The target is an imelysin-like domain-containing protein from an Acidimicrobiia bacterium, possibly a single domain of it: MTRRFIPIVIVLLVAAGCSGEAEDPTATYFEDAAVISTLYEASALTHFTDYRTALEGATAETGDRIFVEANQTLFAGLSDAFDTAVTGLSGLTPPDTAVSEHDAWVSAARALRDVFQDADGQLAQLTEAPAANTVVSGLPLADLQAAYRTACESVAALADGEPVATIACQPPGNGA

The starting design is a 63-residue minibinder: MKITIKIKFKDDDEKERAKKLSGYIVNVFEKIGPDFLGPFGPDVYVKDDDDKYVYIIFYNPPQ

Backbone model:
């Protein structure tokens, strides 16, 4: 006779626990990844705008200090943008079909974060523009940004038919 | 669109420093800018034929 109550309990659990907000975890992943991807672009534009603004006060006398400080601020900002991306992406659960591509994307974002963090740290020890320019010239950005774009695009390709939002993998080279 | 940064100088020694500094600023945009600003990012060049300023000019030609 206890079997008669089991169906009632099952119905109540379905109505209370499973009622509605059944979500598609795959679509949720790609939607959340798309949001995170746009932080990179928006942050970069803001930081370069601020960089130009910081340079407007430079004179020949103040120029070395302003150049070093403006580049430090730029690199700290770019490092923070990629750290936000790393943190956001690392908090997501990729579907089984996207794990390798997701992990490559996190790794590429981490590498860019670390490059700009290291560059910021090197500039913190400098007072002269020529030495700071050597740090700028030495940045290994071509390979790292290509790796980021490739990883991001590999995730975006797996999103085919999924989220309403587009994953932004734009290299800054729009139409290059 | 055109944005101009001006670096003030008082004498020939300061002018030479301003020219070098302007070159470093151009290098930042050439090294890093294409990856973050894209191909419609500005052409960046230096104008140093003035008595008081070295100019850094950010120019986006019409496309």
């Amino acid at each position: 006779m206890t079997r008669r109550f089991i169906p009632i309990v099952i119905v109540l659990l379905v109505a209370a626990g499973c009622s509605g907000e059944a979500e598609d975890p795959t679509a949720t992943y790609f939607e959340d990844a798309a949001v995170i991807s746009t932080l990179y672009e928006a942050s970069a534009l803001t930081h370069f705008t601020d960089y130009r603004t910081a340079l407007e006060g430079a004179t020949a006398e103040t120029g070395d200090r302003i150049f070093v400080e403006a580049n430090q601020t730029l690199f700290a900002g770019l490092s923070d943008a990629f750290d936000t991306a790393v943190t956001g992406l690392s908090g997501l659960t990729p579907p089984d079909t996207a794990v390798s591509e997701h992990d490559a994307w996190v790794s590429a974002a981490r590498a860019l974060r670390d490059v700009f963090q290291d560059a910021d740290g090197q500039l913190a020890q400098l007072t002269e523009a020529p030495a700071a320019n050597t740090v700028v010239s030495g940045l290994p950005l071509a390979d790292l940004q290509a790796a980021y774009r490739t990883a991001c695009e590999s995730v975006a390709a797996l999103a085919d038919g999924e989220p309403v939002a587009t994953i932004a993998c734009q290299p800054p080279g729009n139409g290059a | 669109m055109k944005i101009t940064i001006k670096i003030k100088f008082k004498d020939d020694d300061e002018k030479e420093r301003a020219k070098k500094l302007s070159g470093y600023i151009v290098n930042v945009f050439e090294k890093i800018g294409p990856d973050f600003l894209g191909p419609f990012g500005p052409d960046v060049y230096v104008k140093d034929d003035d008595d008081k300023y070295v100019y850094i000019i950010f120019y986006n030609p019409p496309q």

The site is mostly helical. Target residues F48, Y51, L55, F67 and F75 form a hydrophobic surface, flanked by a loop around T59 and A60 and by polar residues such as N133, S137, Q145 and R149. The binder lays its first helix across this surface and its first strand along target R52 to A60. Every structure and outcome here reflects how a prediction model sees the interface; none is a laboratory measurement. Substitutions always refer to the binder.

## Design 1: I5L, L21I

In the first strand, I5 rests on target R52, L55 and E56; in the helix, L21 meets target G63 and F67. Computed binding goes up, making this the running best. L5 keeps only L55, while I21 trades F67 for D64. Branched isoleucine may fit better against the exposed backbone at G63, though either substitution could be responsible.

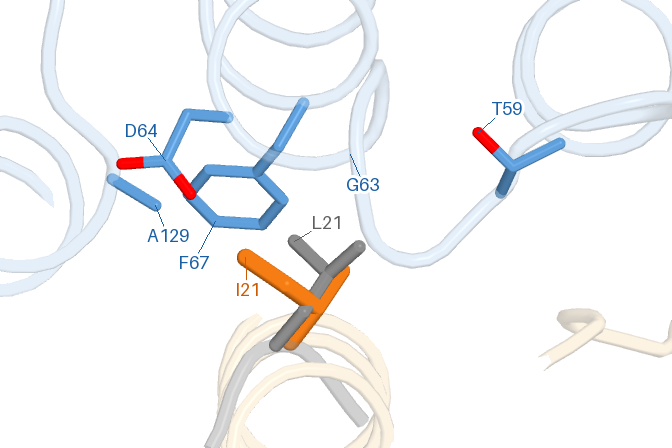
L21I near target G63, D64 and F67, with the old side chain gray, the new one orange and target residues blue. These views use one predicted model apiece and draw its polar contacts as dashes; the text counts only contacts that most of the models share.

## Design 2: K31Q, F36Y, P42V, D51E

Helix residue K31 hydrogen-bonds to the target backbone at S137 and L139, and F36 sits among target Y40, F48, F82 and F116. P42 and D51 have no steady contacts. Computed binding rises, and all four substitutions carry forward. Q31 only grazes the target, while Y36 leaves F82 and F116 and hydrogen-bonds to Y40. Tyrosine may help by combining ring packing with a polar tip, but its share is not isolated.

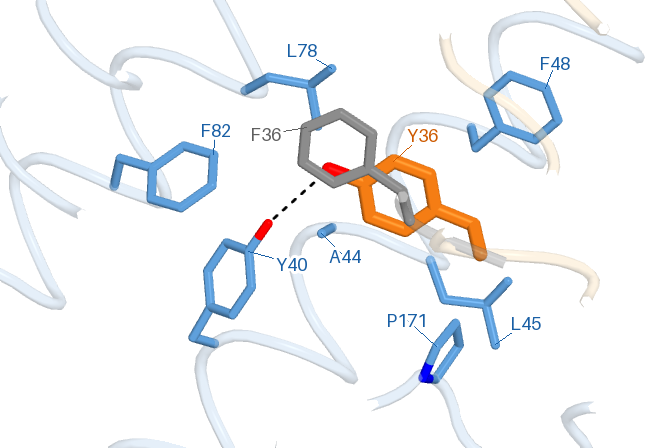
F36Y among target Y40, A44, F48 and L78.

## Design 3: V26I, G41E

Neither V26 in the helix nor G41 in the second strand has a lasting target contact. Computed binding holds steady, so design 2 remains the running best. The replacements make no steady contacts either, probably explaining the indifference.

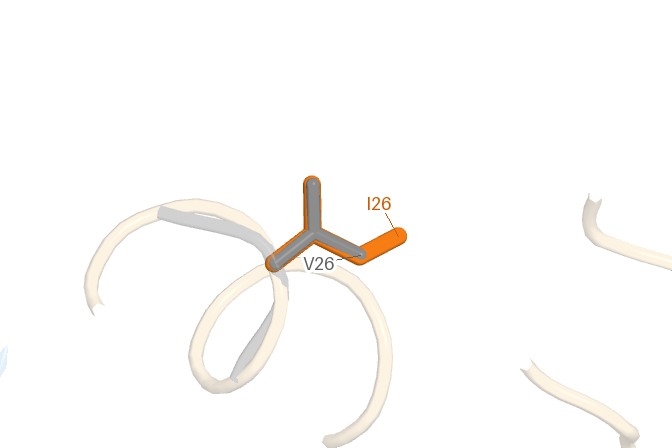
V26I, with no target residue close enough to draw.

## Design 4: D35E, L37I

Near the helix's end, D35 hydrogen-bonds to target Q145 and forms a salt bridge with R149, while L37 touches target F48. Computed binding is about the same, and neither substitution is kept. E35 loses the hydrogen bond but retains the bridge, and I37 still meets F48, so the essential chemistry seems preserved.

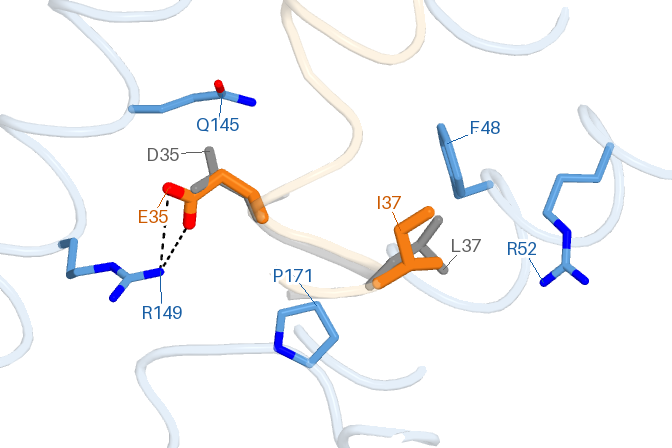
D35E and L37I beside target F48, Q145 and R149.

## Design 5: K8A, F29Q

Strand residue K8 lies against target T59 and makes a backbone hydrogen bond with A60. In the helix, F29 presses on target F48 and Y51. Computed binding goes down sharply. A8 keeps the backbone bond, but Q29 has no steady contact. Removing an aromatic ring from the hydrophobic center is the likelier cost.

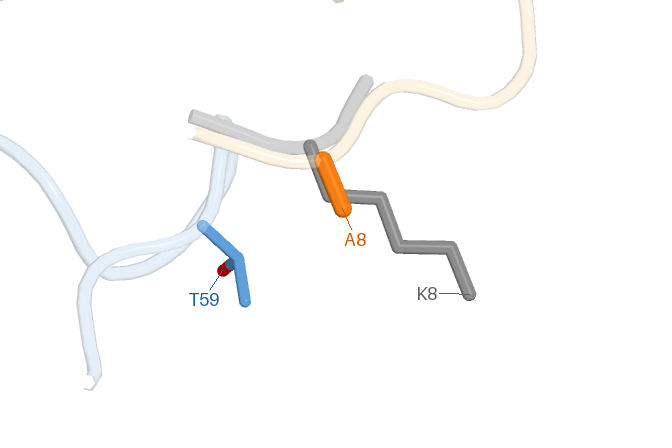
K8A beside target T59.

## Design 6: D35E, Y45I

D35 pairs with target Q145 and R149, whereas Y45, in the second strand, has no regular partner. There is no real change in computed binding, and design 2 stays. E35 again keeps the salt bridge and I45 stays clear, suggesting that either acid serves at 35.

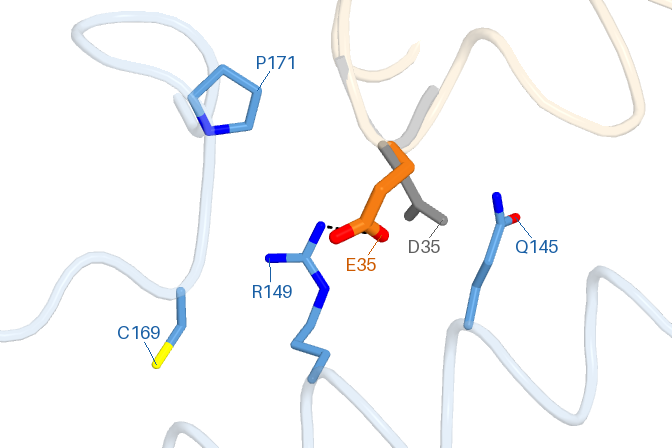
D35E near target Q145 and R149.

## Design 7: K8T, I32V, D35M, Y36L

K8 touches target T59 and A60, and helix residue I32 contacts F48, F75 and L141. D35 bridges to target R149, and Y36 bonds to Y40. Computed binding drops. T8 keeps its backbone bond, V32 loses L141, M35 gives up the bridge for contacts including F82 and L112, and L36 loses Y40 and L78. The new hydrophobic contacts apparently cannot repay these losses.

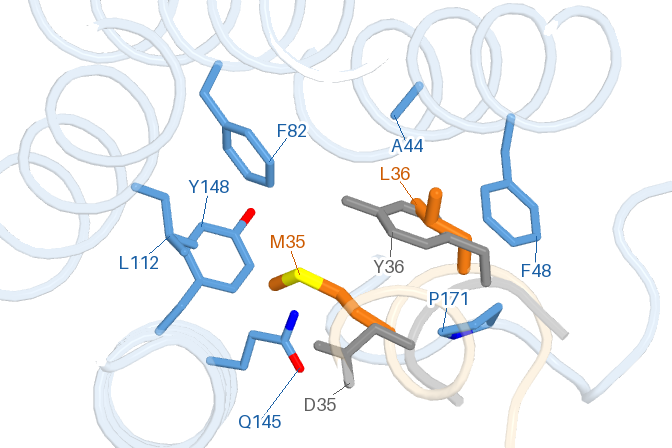
Y36L and D35M among target A44, F48, F82 and Q145.

## Design 8: V28A, D35E

Mid-helix, V28 contacts target Y51, F67 and V136, while D35 engages Q145 and R149. Computed binding goes up, and this becomes the running best. A28 touches only F67; E35 keeps R149 despite approaching the like-charged target E41. Binder Y36 gains target L45 and loses its bond to Y40. Since D35E accompanied no change twice, V28A is the likelier contributor, perhaps because a smaller side chain lets the helix settle.

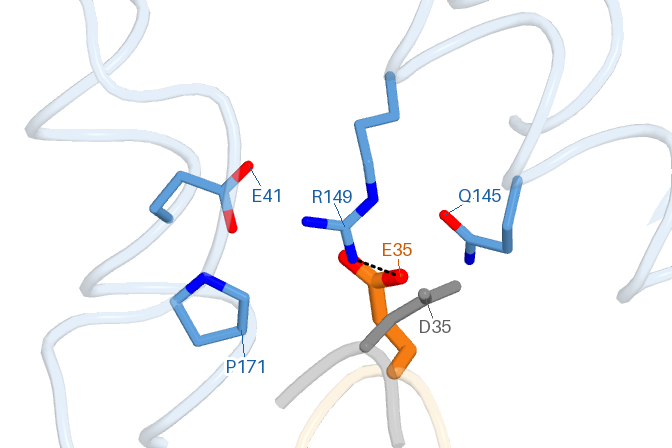
D35E near target E41, Q145 and R149.

## Design 9: E14L, A18V

Early in the helix, E14 rests on target A60, close to the like-charged E61, and A18 just brushes A60. Computed binding falls steeply. The model cannot place this binder reliably, so no contacts explain the loss. Bulkier hydrophobic groups might crowd the target loop.

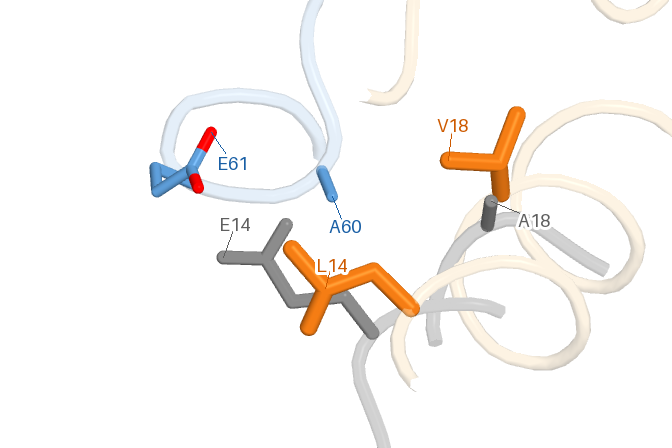
E14L and A18V beside target A60 and E61.

## Design 10: E14K, A28E

E14 neighbors target A60 and E61, and A28 sits against F67. The result is a large drop in computed binding, with no trustworthy placement. Forcing a charged glutamate into the hydrophobic surroundings of position 28 is a plausible cause, though E14K may contribute.

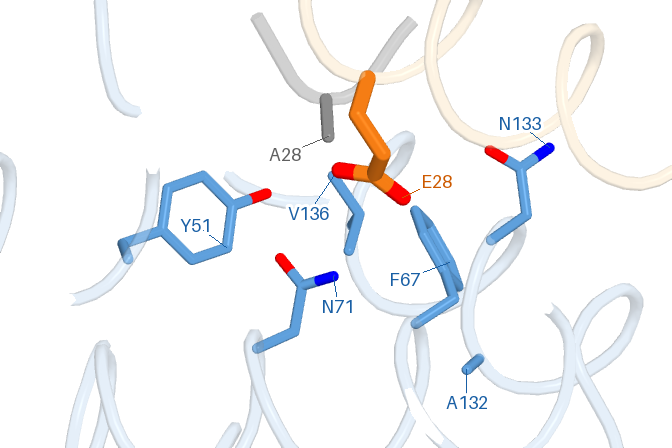
A28E, laid onto the earlier pose, near target Y51, F67 and V136.

## Design 11: L5F, I7H, K8R, L37M

Along the strand, L5 meets target E56, I7 meets T59, and K8 bonds to the A60 backbone; L37 touches target F48. Computed binding goes down. F5 adds L55 and M37 keeps F48, but H7 and R8 barely reach the target. Losing the strand's hold on the loop may outweigh the added packing.

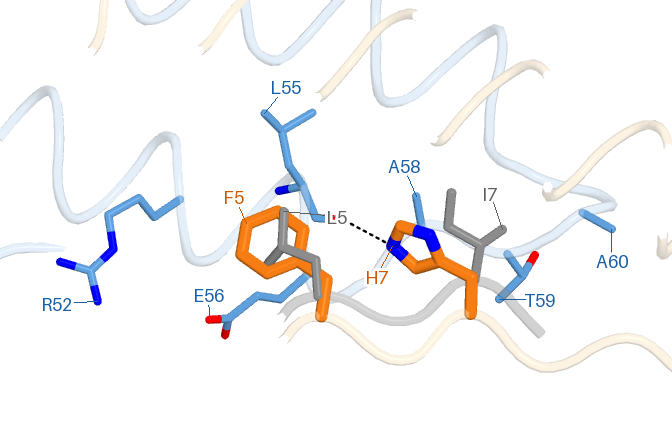
L5F and I7H along target L55, E56 and T59.

## Design 12: I7L, Y36L

I7 touches target T59, and Y36 spans target A44, L45, F48 and P171. Computed binding declines heavily. L7 keeps T59 and adds A58, whereas L36 abandons all four partners for F116 and Q145. This second loss involving Y36L suggests that leucine cannot stand in for the ring.

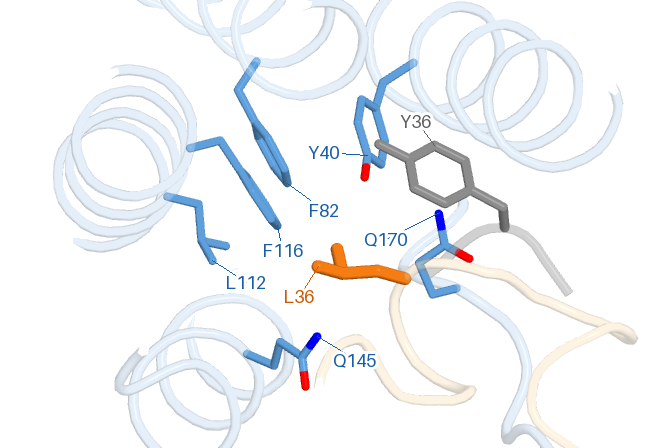
Y36L near target F116 and Q145, with the old binder laid onto the new pose.

## Design 13: A28F, G33R

A28 contacts target F67, and G33, further along the helix, skims F48. Down goes computed binding, by a wide margin. F28 reaches Y51, L74, F75 and V136, while R33 only grazes Q145. Binder F29 loses target R52 and I32 loses L74, so the large ring may disturb its neighbors' packing. More contacts need not mean a better fit.

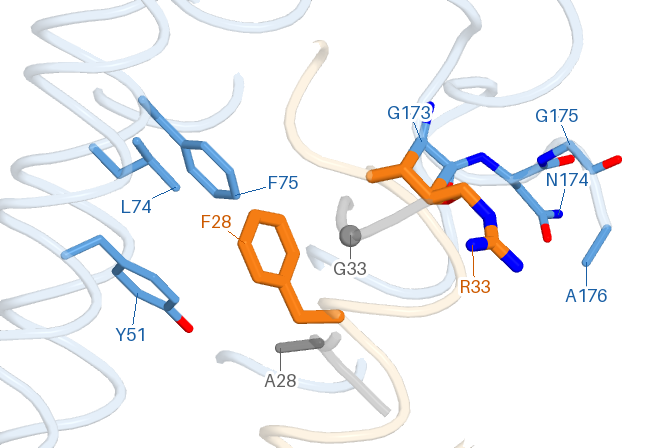
A28F and G33R, with target Y51, L74 and F75.

## Design 14: E14K, I21L

E14 lies by target A60 and E61, and I21 covers A60 and G63. Computed binding is much lower. K14 forms no salt bridge with E61 and hardly touches the loop, while L21 exchanges A60 for F67. Both substitutions loosen contact with A60, which may explain the drop.

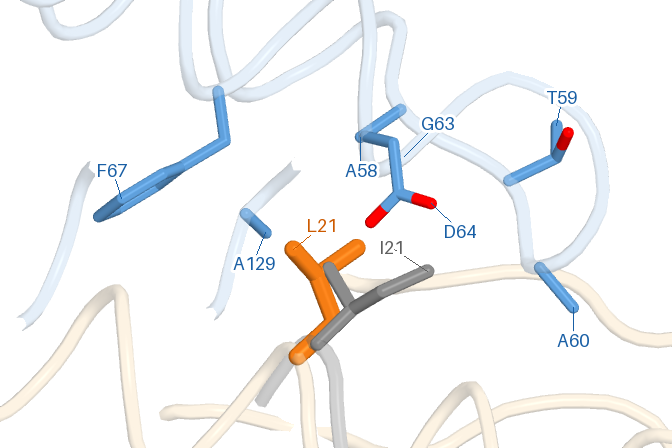
I21L among target A60, G63 and F67.

## Design 15: K6Y, E14D

Strand residue K6 makes glancing contact with target E56 and A58, and E14 leans on A60. Computed binding plunges, leaving no dependable pose to interpret. Aspartate preserves the charge, so its shorter reach or the new tyrosine could be the problem.

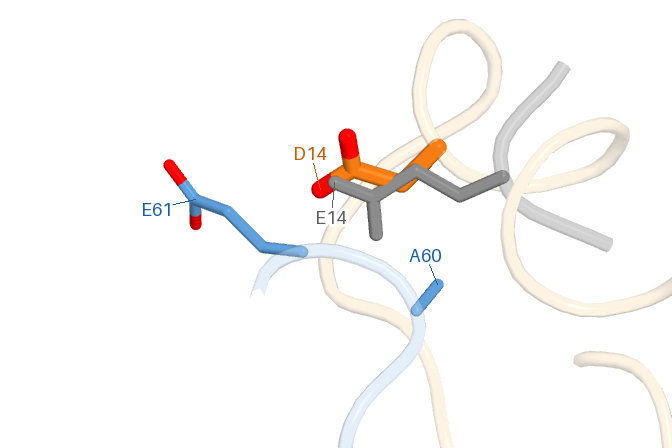
E14D, laid onto the earlier pose, beside target A60 and E61.

## Design 16: E14Q, Y24F, F29V, E35A

Along the helix, E14 meets target A60; Y24 meets F67, A129, P130 and N133; F29 meets F48, Y51, R52 and L55; and E35 bridges to R149. Computed binding goes far down. Q14 gains a hydrogen bond to E61 and F24 keeps its partners, but V29 and A35 barely make contact. The lost ring at 29 and the lost salt bridge are the likeliest costs.

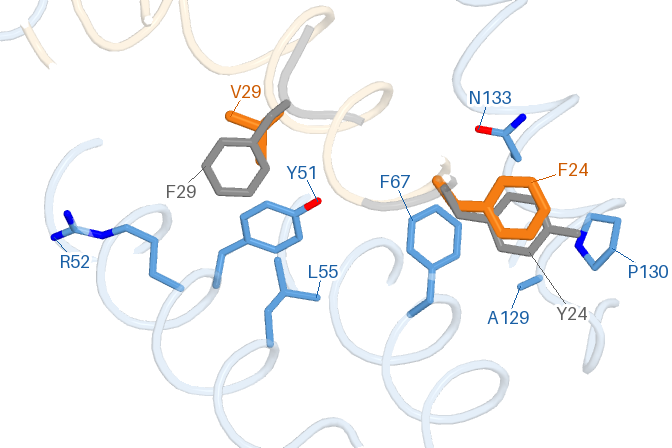
Y24F and F29V against target Y51, L55, F67 and N133.

## Design 17: I21F, E35R

I21 sits on target A60 and G63, and E35 pairs with R149. A large fall in computed binding follows. The binder shifts: F21 contacts A58, G63 and F67, R35 loses the bridge, and K8 loses its backbone bond to target A60. The bulky ring may displace the binder, while R149 may repel the arginine.

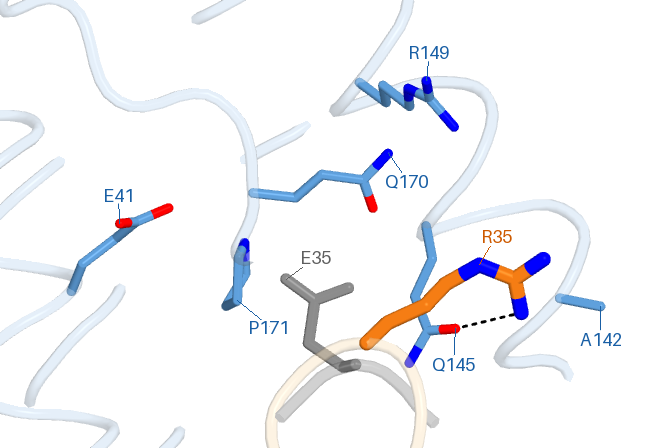
E35R near target E41, Q145 and R149.

## Design 18: L5V, F9N, G33Q, E35S

L5 touches target E56, loop residue F9 brushes A60, G33 skims F48, and E35 holds R149. Computed binding drops severely, and the placement becomes uncertain. Serine cannot form the salt bridge, but the four effects cannot be separated.

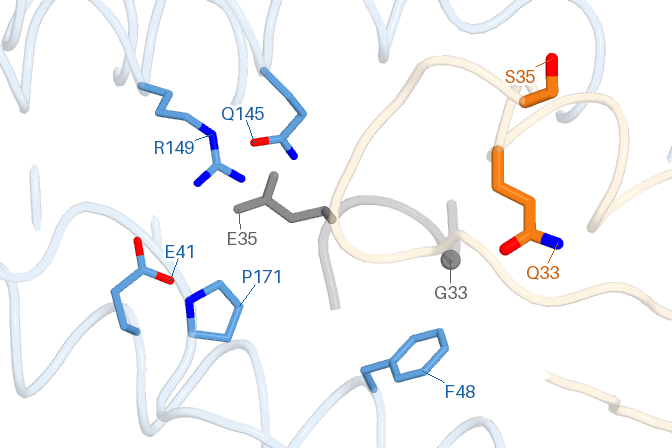
E35S and G33Q, laid onto the earlier pose, near target F48, Q145 and R149.

## Design 19: E14K, E35R

E14 sits near target A60 and E61, and E35 lies between E41 and R149. Computed binding goes down. K14 scarcely touches the loop, while R35 bridges to E41 and hydrogen-bonds to Q145, apparently without making up for the lost contacts. Designs 14 and 17 each share one of these substitutions and fall further, hinting that replacing I21 is itself costly.

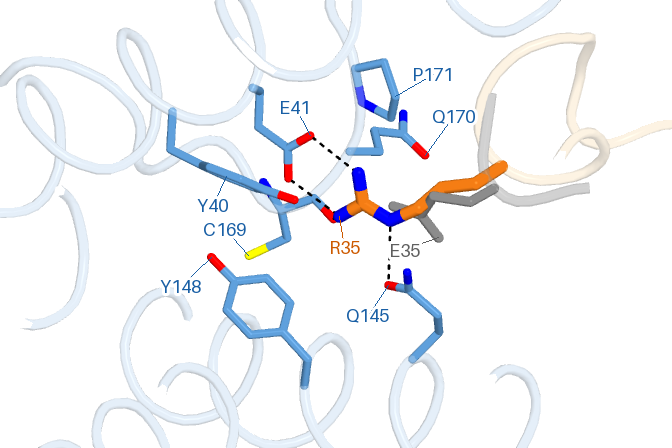
E35R among target E41, Q145, C169 and P171.

## What the target wants

Design 8 is the overall best, with a confidently modelled interface and far better computed binding than the start. It carries I5L, L21I, V28A, K31Q, D35E, F36Y, P42V and D51E.

Its sequence is: MKITLKIKFKDDDEKERAKKISGYIVNAFEQIGPEYLGPFGVDVYVKDDDEKYVYIIFYNPPQ

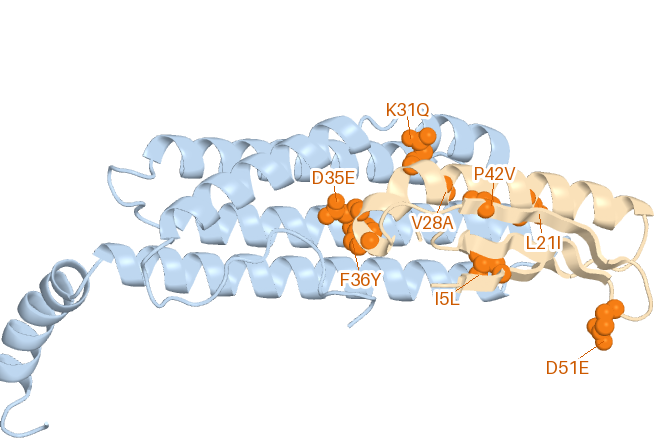
The final complex, with the target pale blue, the binder pale orange and the changed side chains as orange spheres.

The predictions favor a helix with aromatic rings at binder positions 29 and 36, packed around target F48, and a small alanine at 28 against F67. Binder Y24, I25, I32 and L37 extend this hydrophobic face, and N27 hydrogen-bonds to target N133 and S137. At one edge, an acid at 35 pairs with target R149. At the other, I7, the backbone of K8, E14 and I21 hold the target's T59 to G63 stretch.

Because substitutions always come in groups, these preferences are inferences. The predictions argue against bulk or charge at 28, losing either ring, and removing the acid at 35. They also favor leaving I21 and E14 alone: despite the like charge nearby, every design that replaces E14 fares worse.